# Antibody changes against a HEPN domain-containing protein

Target, a HEPN domain-containing protein from Prevotellaceae: MGLTNDERSSLVELRLEKAKRFIAEAEQMLSMGLWDLAANRFYYSCFHAAQALLIHYGLSAHTHAGTLGVFGMNFVKTGKIDKELGAFFSRMEQLRMKADYNCEYDVSNSDVENMLQPAHDFLNSIIKLIKEKQ

Starting antibody Fv, numbered sequentially along each chain: VH: EVQLVQSGAEVKKPGSSVKVSCKASGGTFSRDVISWVRQAPGQGLEWMGVIFLLFGRTDYAQKFQGRVTITADESTSTAYMELSSLRSEDTAVYYCARFGGRYSASSGVYWGQGTLVTVSS VL: NFMLTQPHSVSESPGKTVTISCTRSSGDIKRNTVQWYQQRPGSAPTTVIYRNSERQSGVPDRFSGSIDSSSNSASLTISGLKTEDEADYYCQSNERRKPILVFGGGTKLTVL

Co-folded model of the target and the binder:
Amino acid sequence: MGLTNDERSSLVELRLEKAKRFIAEAEQMLSMGLWDLAANRFYYSCFHAAQALLIHYGLSAHTHAGTLGVFGMNFVKTGKIDKELGAFFSRMEQLRMKADYNCEYDVSNSDVENMLQPAHDFLNSIIKLIKEKQ
Amino acid sequence: EVQLVQSGAEVKKPGSSVKVSCKASGGTFSRDVISWVRQAPGQGLEWMGVIFLLFGRTDYAQKFQGRVTITADESTSTAYMELSSLRSEDTAVYYCARFGGRYSASSGVYWGQGTLVTVSS
Amino acid sequence: NFMLTQPHSVSESPGKTVTISCTRSSGDIKRNTVQWYQQRPGSAPTTVIYRNSERQSGVPDRFSGSIDSSSNSASLTISGLKTEDEADYYCQSNERRKPILVFGGGTKLTVL
């Protein structure tokens, strides 16, 4: 990817801003009992955070599955991102795929409420890693 | 404490617009969700639209799409609902309702006192 | 789109228990939040129950909310009925995938 350092930094910050916004939106949606919308926002927060990390490292992926694969190979298997957070991201992508195909999925309202802490942990781990490699 | 105070009653002519305010106190305004609901005389509650205060996202009932605009001013903790092209059937009491996050001081749903808007020639 | 159906009126004697139903026409009621509002004549609505079963601050514990998945309905139960409970009661829920609120038609509770 032929990005300048300024262009890369701008894209990274744009993606991180989206990730932070989507977590905040998910919290609001939980407050109204909009659990399915909240789950959607949690996944897309994770997706944008992962994309920011990929861009920061000069990596790219253009699909949901591709992002999960590149992220897993470069950050989870290497120990840069905790295995539990990698598993969380994988589960969130699986949930997104089931919802997109209108398939039945086993996610309770309580399960969605319990996504809040792991979503924050995932985002914060990525932010910390990006700052360490500046 | 958590309060919603709305602007006073208004009498309007058909074809004009009305802008109702809803000033919130207590809790963290920017973390809450404001819905606007109206009630025509002798009728039930009718949802008009919502604003998610965090980023100003709005959604409107189809019936009011194109005539209603919901805004907010964080600096004054005030939400606004503007309804244009008024008709006599828009005569109603207009309420704001504040949805607060679980565990916050504004947790639950709080209602303003209502604003009567009368549309007559 | 969906509807919330409530009985038009219910009545019961002081001290007894009344249950007001709210049936959702489509979509799973348990996956969407249900609020219950009380409105006395000439007054703004006030919240009794939010998030299916949580009582609003200041609401006595004789008010309770519940969900019945088999009938796709919510219920507001008022035990130890008092004359001051005489009011209109509205249920409200949301669409699953949009922040669109829907109100029931309201139930007039009479305490005889």

All structures and binding outcomes here are predictions, with no measured affinities behind them.

## Trial 1: heavy R to F at position 102

With the starting design as the template, what happens when a ring replaces this CDR-H3 charge?

Result: The change is predicted to improve binding. Heavy R102 forms a salt bridge with target E113, whereas phenylalanine lies against target L30, S31, W35 and E113. Neighbouring heavy Y103 also engages, although light R51 loses its polar contacts. Covering this partly nonpolar patch seems worth more than the lost salt bridges. This design becomes the template.

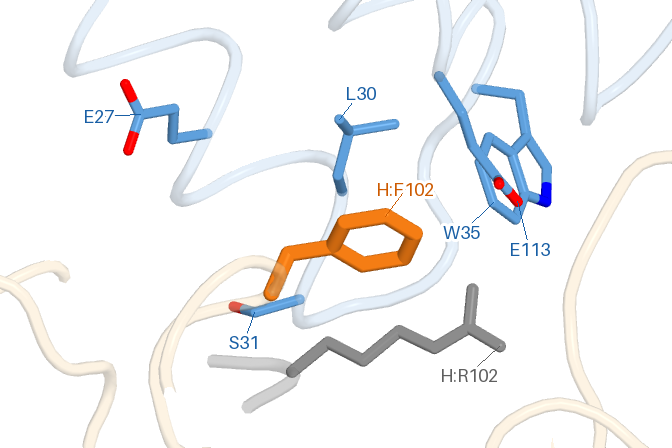
Heavy R to F at position 102, with the old side chain gray, the new one orange, and target E27, L30, S31, W35 and E113 blue. In every panel, a dashed line is a polar contact in that particular model; the description keeps to bonds found in a majority of the models.

## Trial 2: heavy Y to A at position 103, light T to R at position 33, light N to Q at position 94

How does shortening one side chain while lengthening two others fare?

Result: The combination is far inferior by the score and is dropped. Heavy A103 loses the tyrosine's contacts with target E27, L30, E113 and L116. Light R33 gains a salt bridge to target E113, and both new light side chains add hydrogen bonds to the target backbone. These gains evidently fall short, but no single change can be blamed.

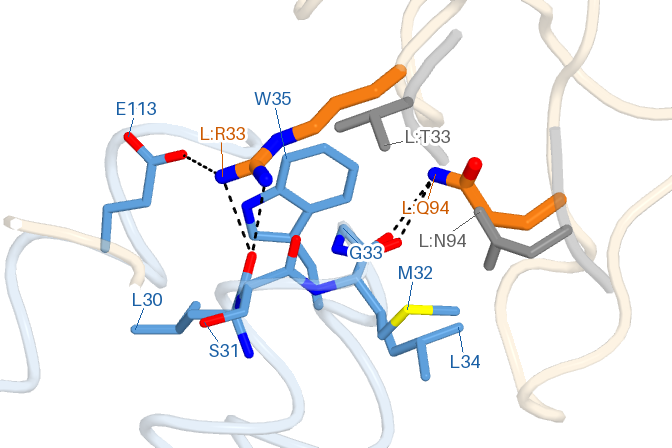
Light T to R at position 33 and N to Q at position 94, with target L30 through W35 and E113.

## Trial 3: heavy Y to N at position 103

What if only that tyrosine changes?

Result: Predicted binding is about the same, so the template stays. Asparagine makes no lasting target contact, while light R31, R51 and R97 find new ones that may compensate. The ring appears dispensable, which casts suspicion on the light changes in trial 2, though alanine is not tested alone.

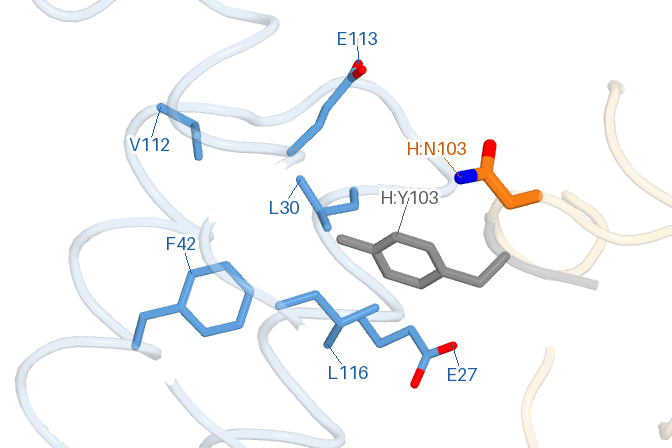
Heavy Y to N at position 103, near target E27, L30, E113 and L116.

## Trial 4: heavy L to A at position 54, light N to T at position 94, light R to S at position 97

What do compact side chains do in CDR-H2 and CDR-L3?

Result: Together they are superior by the score, and all enter the template. Heavy A54 keeps leucine's contact with target A24, adds E25, and hydrogen-bonds through its backbone to R21 and Q28. The backbones of heavy S30 and L53 also reach target Q28, suggesting a closer fit. Light T94 still touches target L34 but loses a hydrogen bond to G33. Light S97 hydrogen-bonds to target D36, where arginine only grazes the surface. The credit cannot be divided.

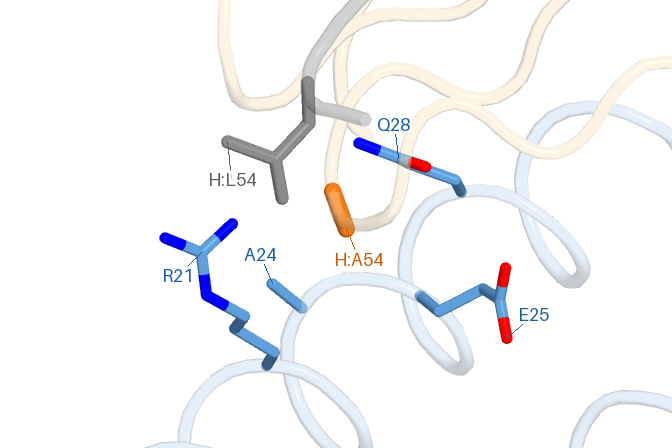
Heavy L to A at position 54, beside target R21, A24, E25 and Q28.

## Trial 5: heavy F to Y at position 99

Does adding a hydroxyl to this CDR-H3 ring matter?

Result: The designs are roughly level by the score, and phenylalanine stays. Both rings rest on target M32, though tyrosine loses contact with S31. The shared packing against methionine may be what counts.

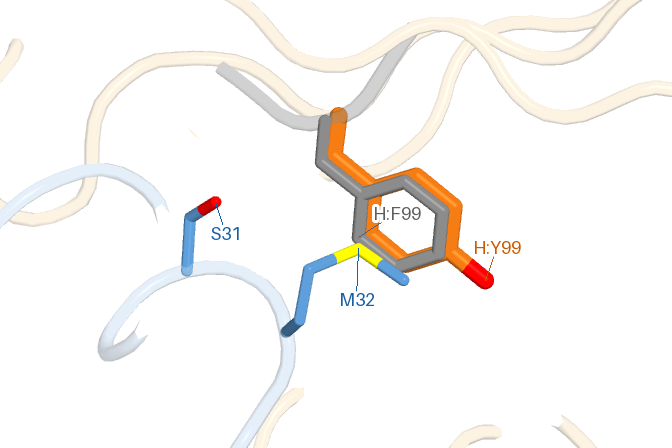
Heavy F to Y at position 99, with target S31 and M32.

## Trial 6: heavy R to F at position 57

How does exchanging arginine for phenylalanine play out in CDR-H2?

Result: It is predicted to impair binding greatly, so arginine stays. Heavy R57 leans on target M29 despite sitting near the positive target R41. Phenylalanine removes that like-charge pairing but finds no stable contact. Heavy S30 and L53 also lose their hydrogen bonds to target Q28, although heavy R31 gains one. Arginine's flexible reach may help seat this region.

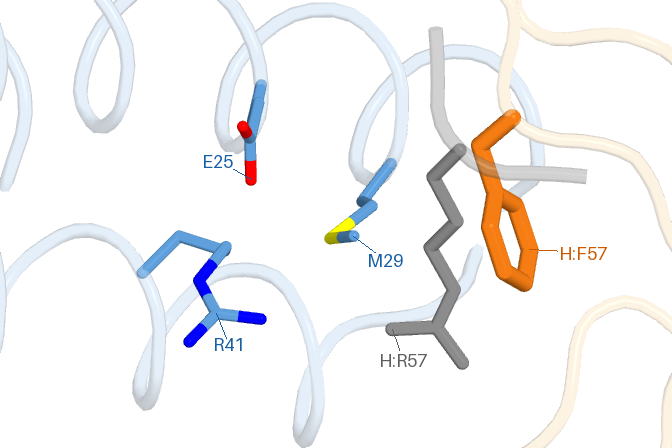
Heavy R to F at position 57, near target E25, M29 and R41.

## Trial 7: light P to V at position 99

What follows from replacing this CDR-L3 proline?

Result: Valine is superior by the score and joins the template. Its contact is with target L34, where proline's is with L37. Light T33 and the backbone of light R96 gain hydrogen bonds to target W35, while light K30, R31 and N32 lose theirs elsewhere. Removing proline's constraint plausibly lets the loop settle differently.

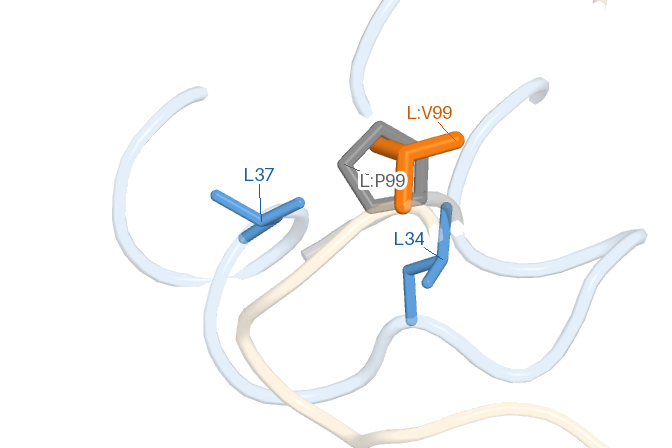
Light P to V at position 99, with target L34 and L37.

## Trial 8: light V to W at position 99

What does a much larger side chain do at the same site?

Result: Tryptophan is predicted to impair binding severely, and valine remains. The contact with target L34 disappears without a steady replacement, and heavy S30 and L53 release target Q28. The bulky ring probably fits poorly and shifts the wider interface.

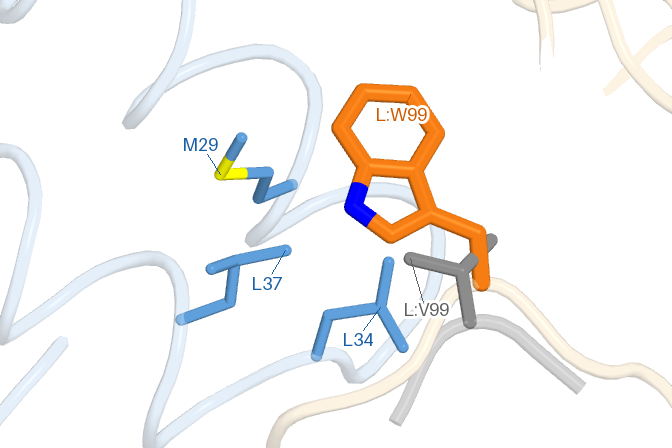
Light V to W at position 99, near target M29, L34 and L37.

## Trial 9: light E to W at position 95

How does tryptophan fare in place of a CDR-L3 acid?

Result: Predicted binding hardly moves, and the template stands. Either residue only brushes target G33 and L34, suggesting a peripheral position. Heavy R31 loses its salt bridge to target E27 without evident cost.

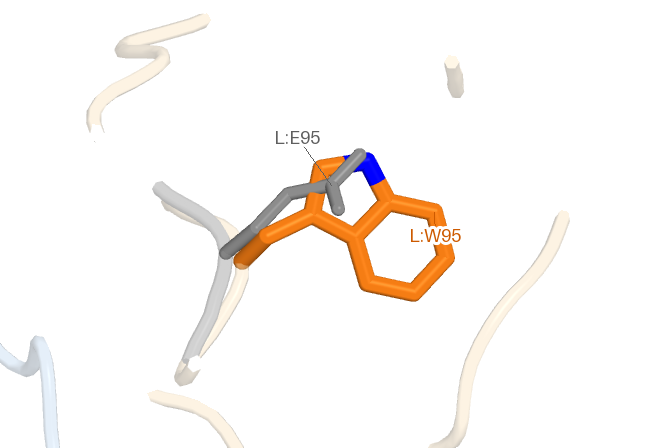
Light E to W at position 95, with no target residue near enough to draw.

## Trial 10: heavy F to Q at position 55

What happens when this CDR-H2 ring becomes an amide?

Result: The variant is comparable by the score and is not carried forward. Phenylalanine lies along target R21, F22 and E25. Glutamine keeps the contact with target R21 and hydrogen-bonds to E25, apparently an even trade on this charged stretch of helix.

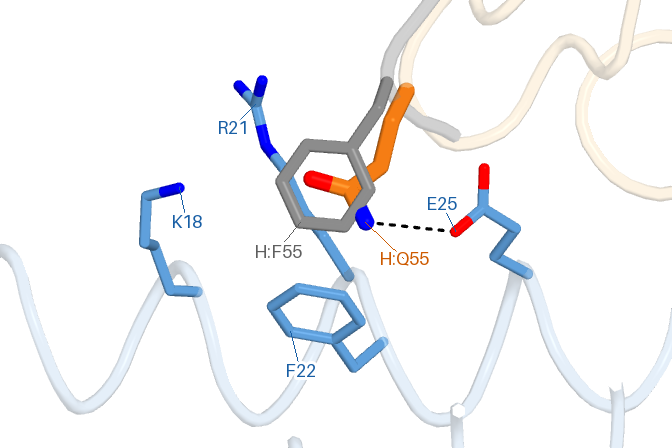
Heavy F to Q at position 55, beside target K18, R21, F22 and E25.

## Trial 11: heavy R to Y at position 57, light S to D at position 97, light K to V at position 98

What comes of removing two positive charges and adding a negative one?

Result: By the score, this design is far inferior, leaving the template in place. Heavy Y57 loses arginine's contact with target M29, echoing trial 6. Light D97 puts a negative charge beside target D36, which serine touches without repulsion. Light position 98 stays marginal with either residue. The first two changes are plausible causes, but neither is isolated.

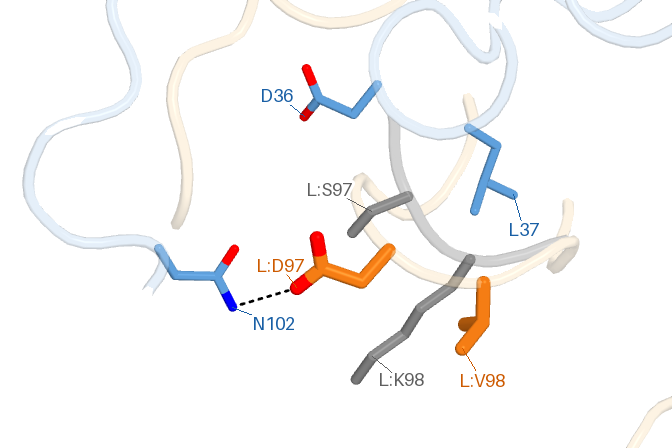
Light S to D at position 97 and K to V at position 98, with target D36, L37 and N102.

## Trial 12: light E to F at position 95

Does phenylalanine behave differently from tryptophan here?

Result: Predicted binding is again essentially unchanged, so glutamate stays. Like the acid, the ring merely skims target G33 and L34. Added hydrophobic surface seems to offer little without a partner in reach.

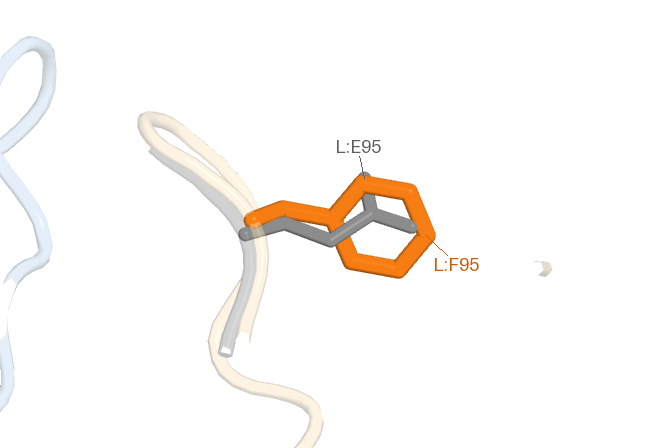
Light E to F at position 95, with no target residue close enough to show.

## Trial 13: heavy V to W at position 50, light R to S at position 31, light R to Y at position 96

What is the effect of enlarging a valine while replacing two arginines?

Result: The set is predicted to impair binding sharply and is discarded. No reliable bound arrangement emerges, so only the old contacts offer clues. Heavy V50 touches target M32, where tryptophan might crowd. Light R96 forms a salt bridge with target D36 and hydrogen bonds to V107 and N109, whereas light R31 is scarcely engaged. The cause remains unresolved.

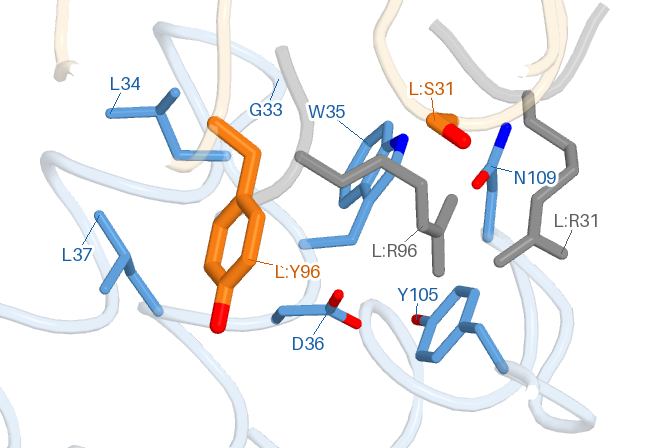
Light R to Y at position 96 and R to S at position 31, with target G33 through L37, Y105 and N109.

## Trial 14: light T to L at position 94

How does a larger, nonpolar residue suit this CDR-L3 site?

Result: Leucine is far inferior by the score, and threonine stays. Packing moves from target G33 and L34 to M32 and L34. Light CDR-L1 gains polar contacts, but heavy F52, L53 and A54 lose contacts with target L34, Q28 and E25, respectively. Extra length may displace the heavy chain, and a size limit would also fit the glutamine in trial 2.

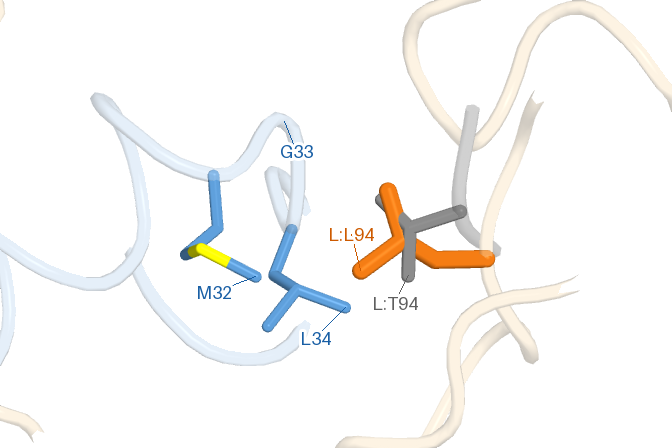
Light T to L at position 94, with target M32, G33 and L34.

## The final design

The best design is the template from trial 7, far superior to the start by the score and with a confidently predicted interface. It carries heavy A54 and F102 with light T94, S97 and V99.

Final sequence: VH: EVQLVQSGAEVKKPGSSVKVSCKASGGTFSRDVISWVRQAPGQGLEWMGVIFLAFGRTDYAQKFQGRVTITADESTSTAYMELSSLRSEDTAVYYCARFGGFYSASSGVYWGQGTLVTVSS VL: NFMLTQPHSVSESPGKTVTISCTRSSGDIKRNTVQWYQQRPGSAPTTVIYRNSERQSGVPDRFSGSIDSSSNSASLTISGLKTEDEADYYCQSTERSKVILVFGGGTKLTVL

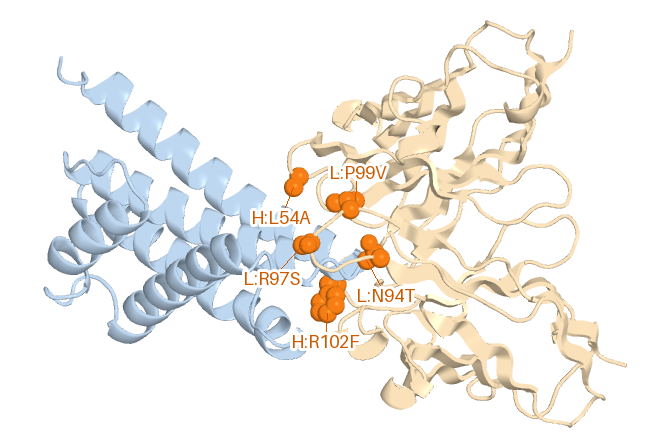
The final complex, with the target pale blue, the binder pale orange, and side chains that differ from the start as orange spheres.

## What this target wants

The predictions favor nonpolar cover for target M32 and L34, supplied by heavy V50, F52 and F99 and light V99 and L101, plus an aromatic ring at heavy 102 against target L30 and W35. Around this core, heavy backbone groups hydrogen-bond to target Q28, and light R96 grips target W35 through L37.

They also favor arginine at heavy 57 and compact residues at light 94 and 99. Small residues at heavy 54 and light 97 have support only as part of a group. Heavy 55 and 103 tolerate amides, and light 95 tolerates rings, without predicted gain.

The predictions argue against rings at heavy 57, bulk at light 94 or 99 and, less certainly, an acid beside target D36, bulk at heavy 50 or the loss of light R96.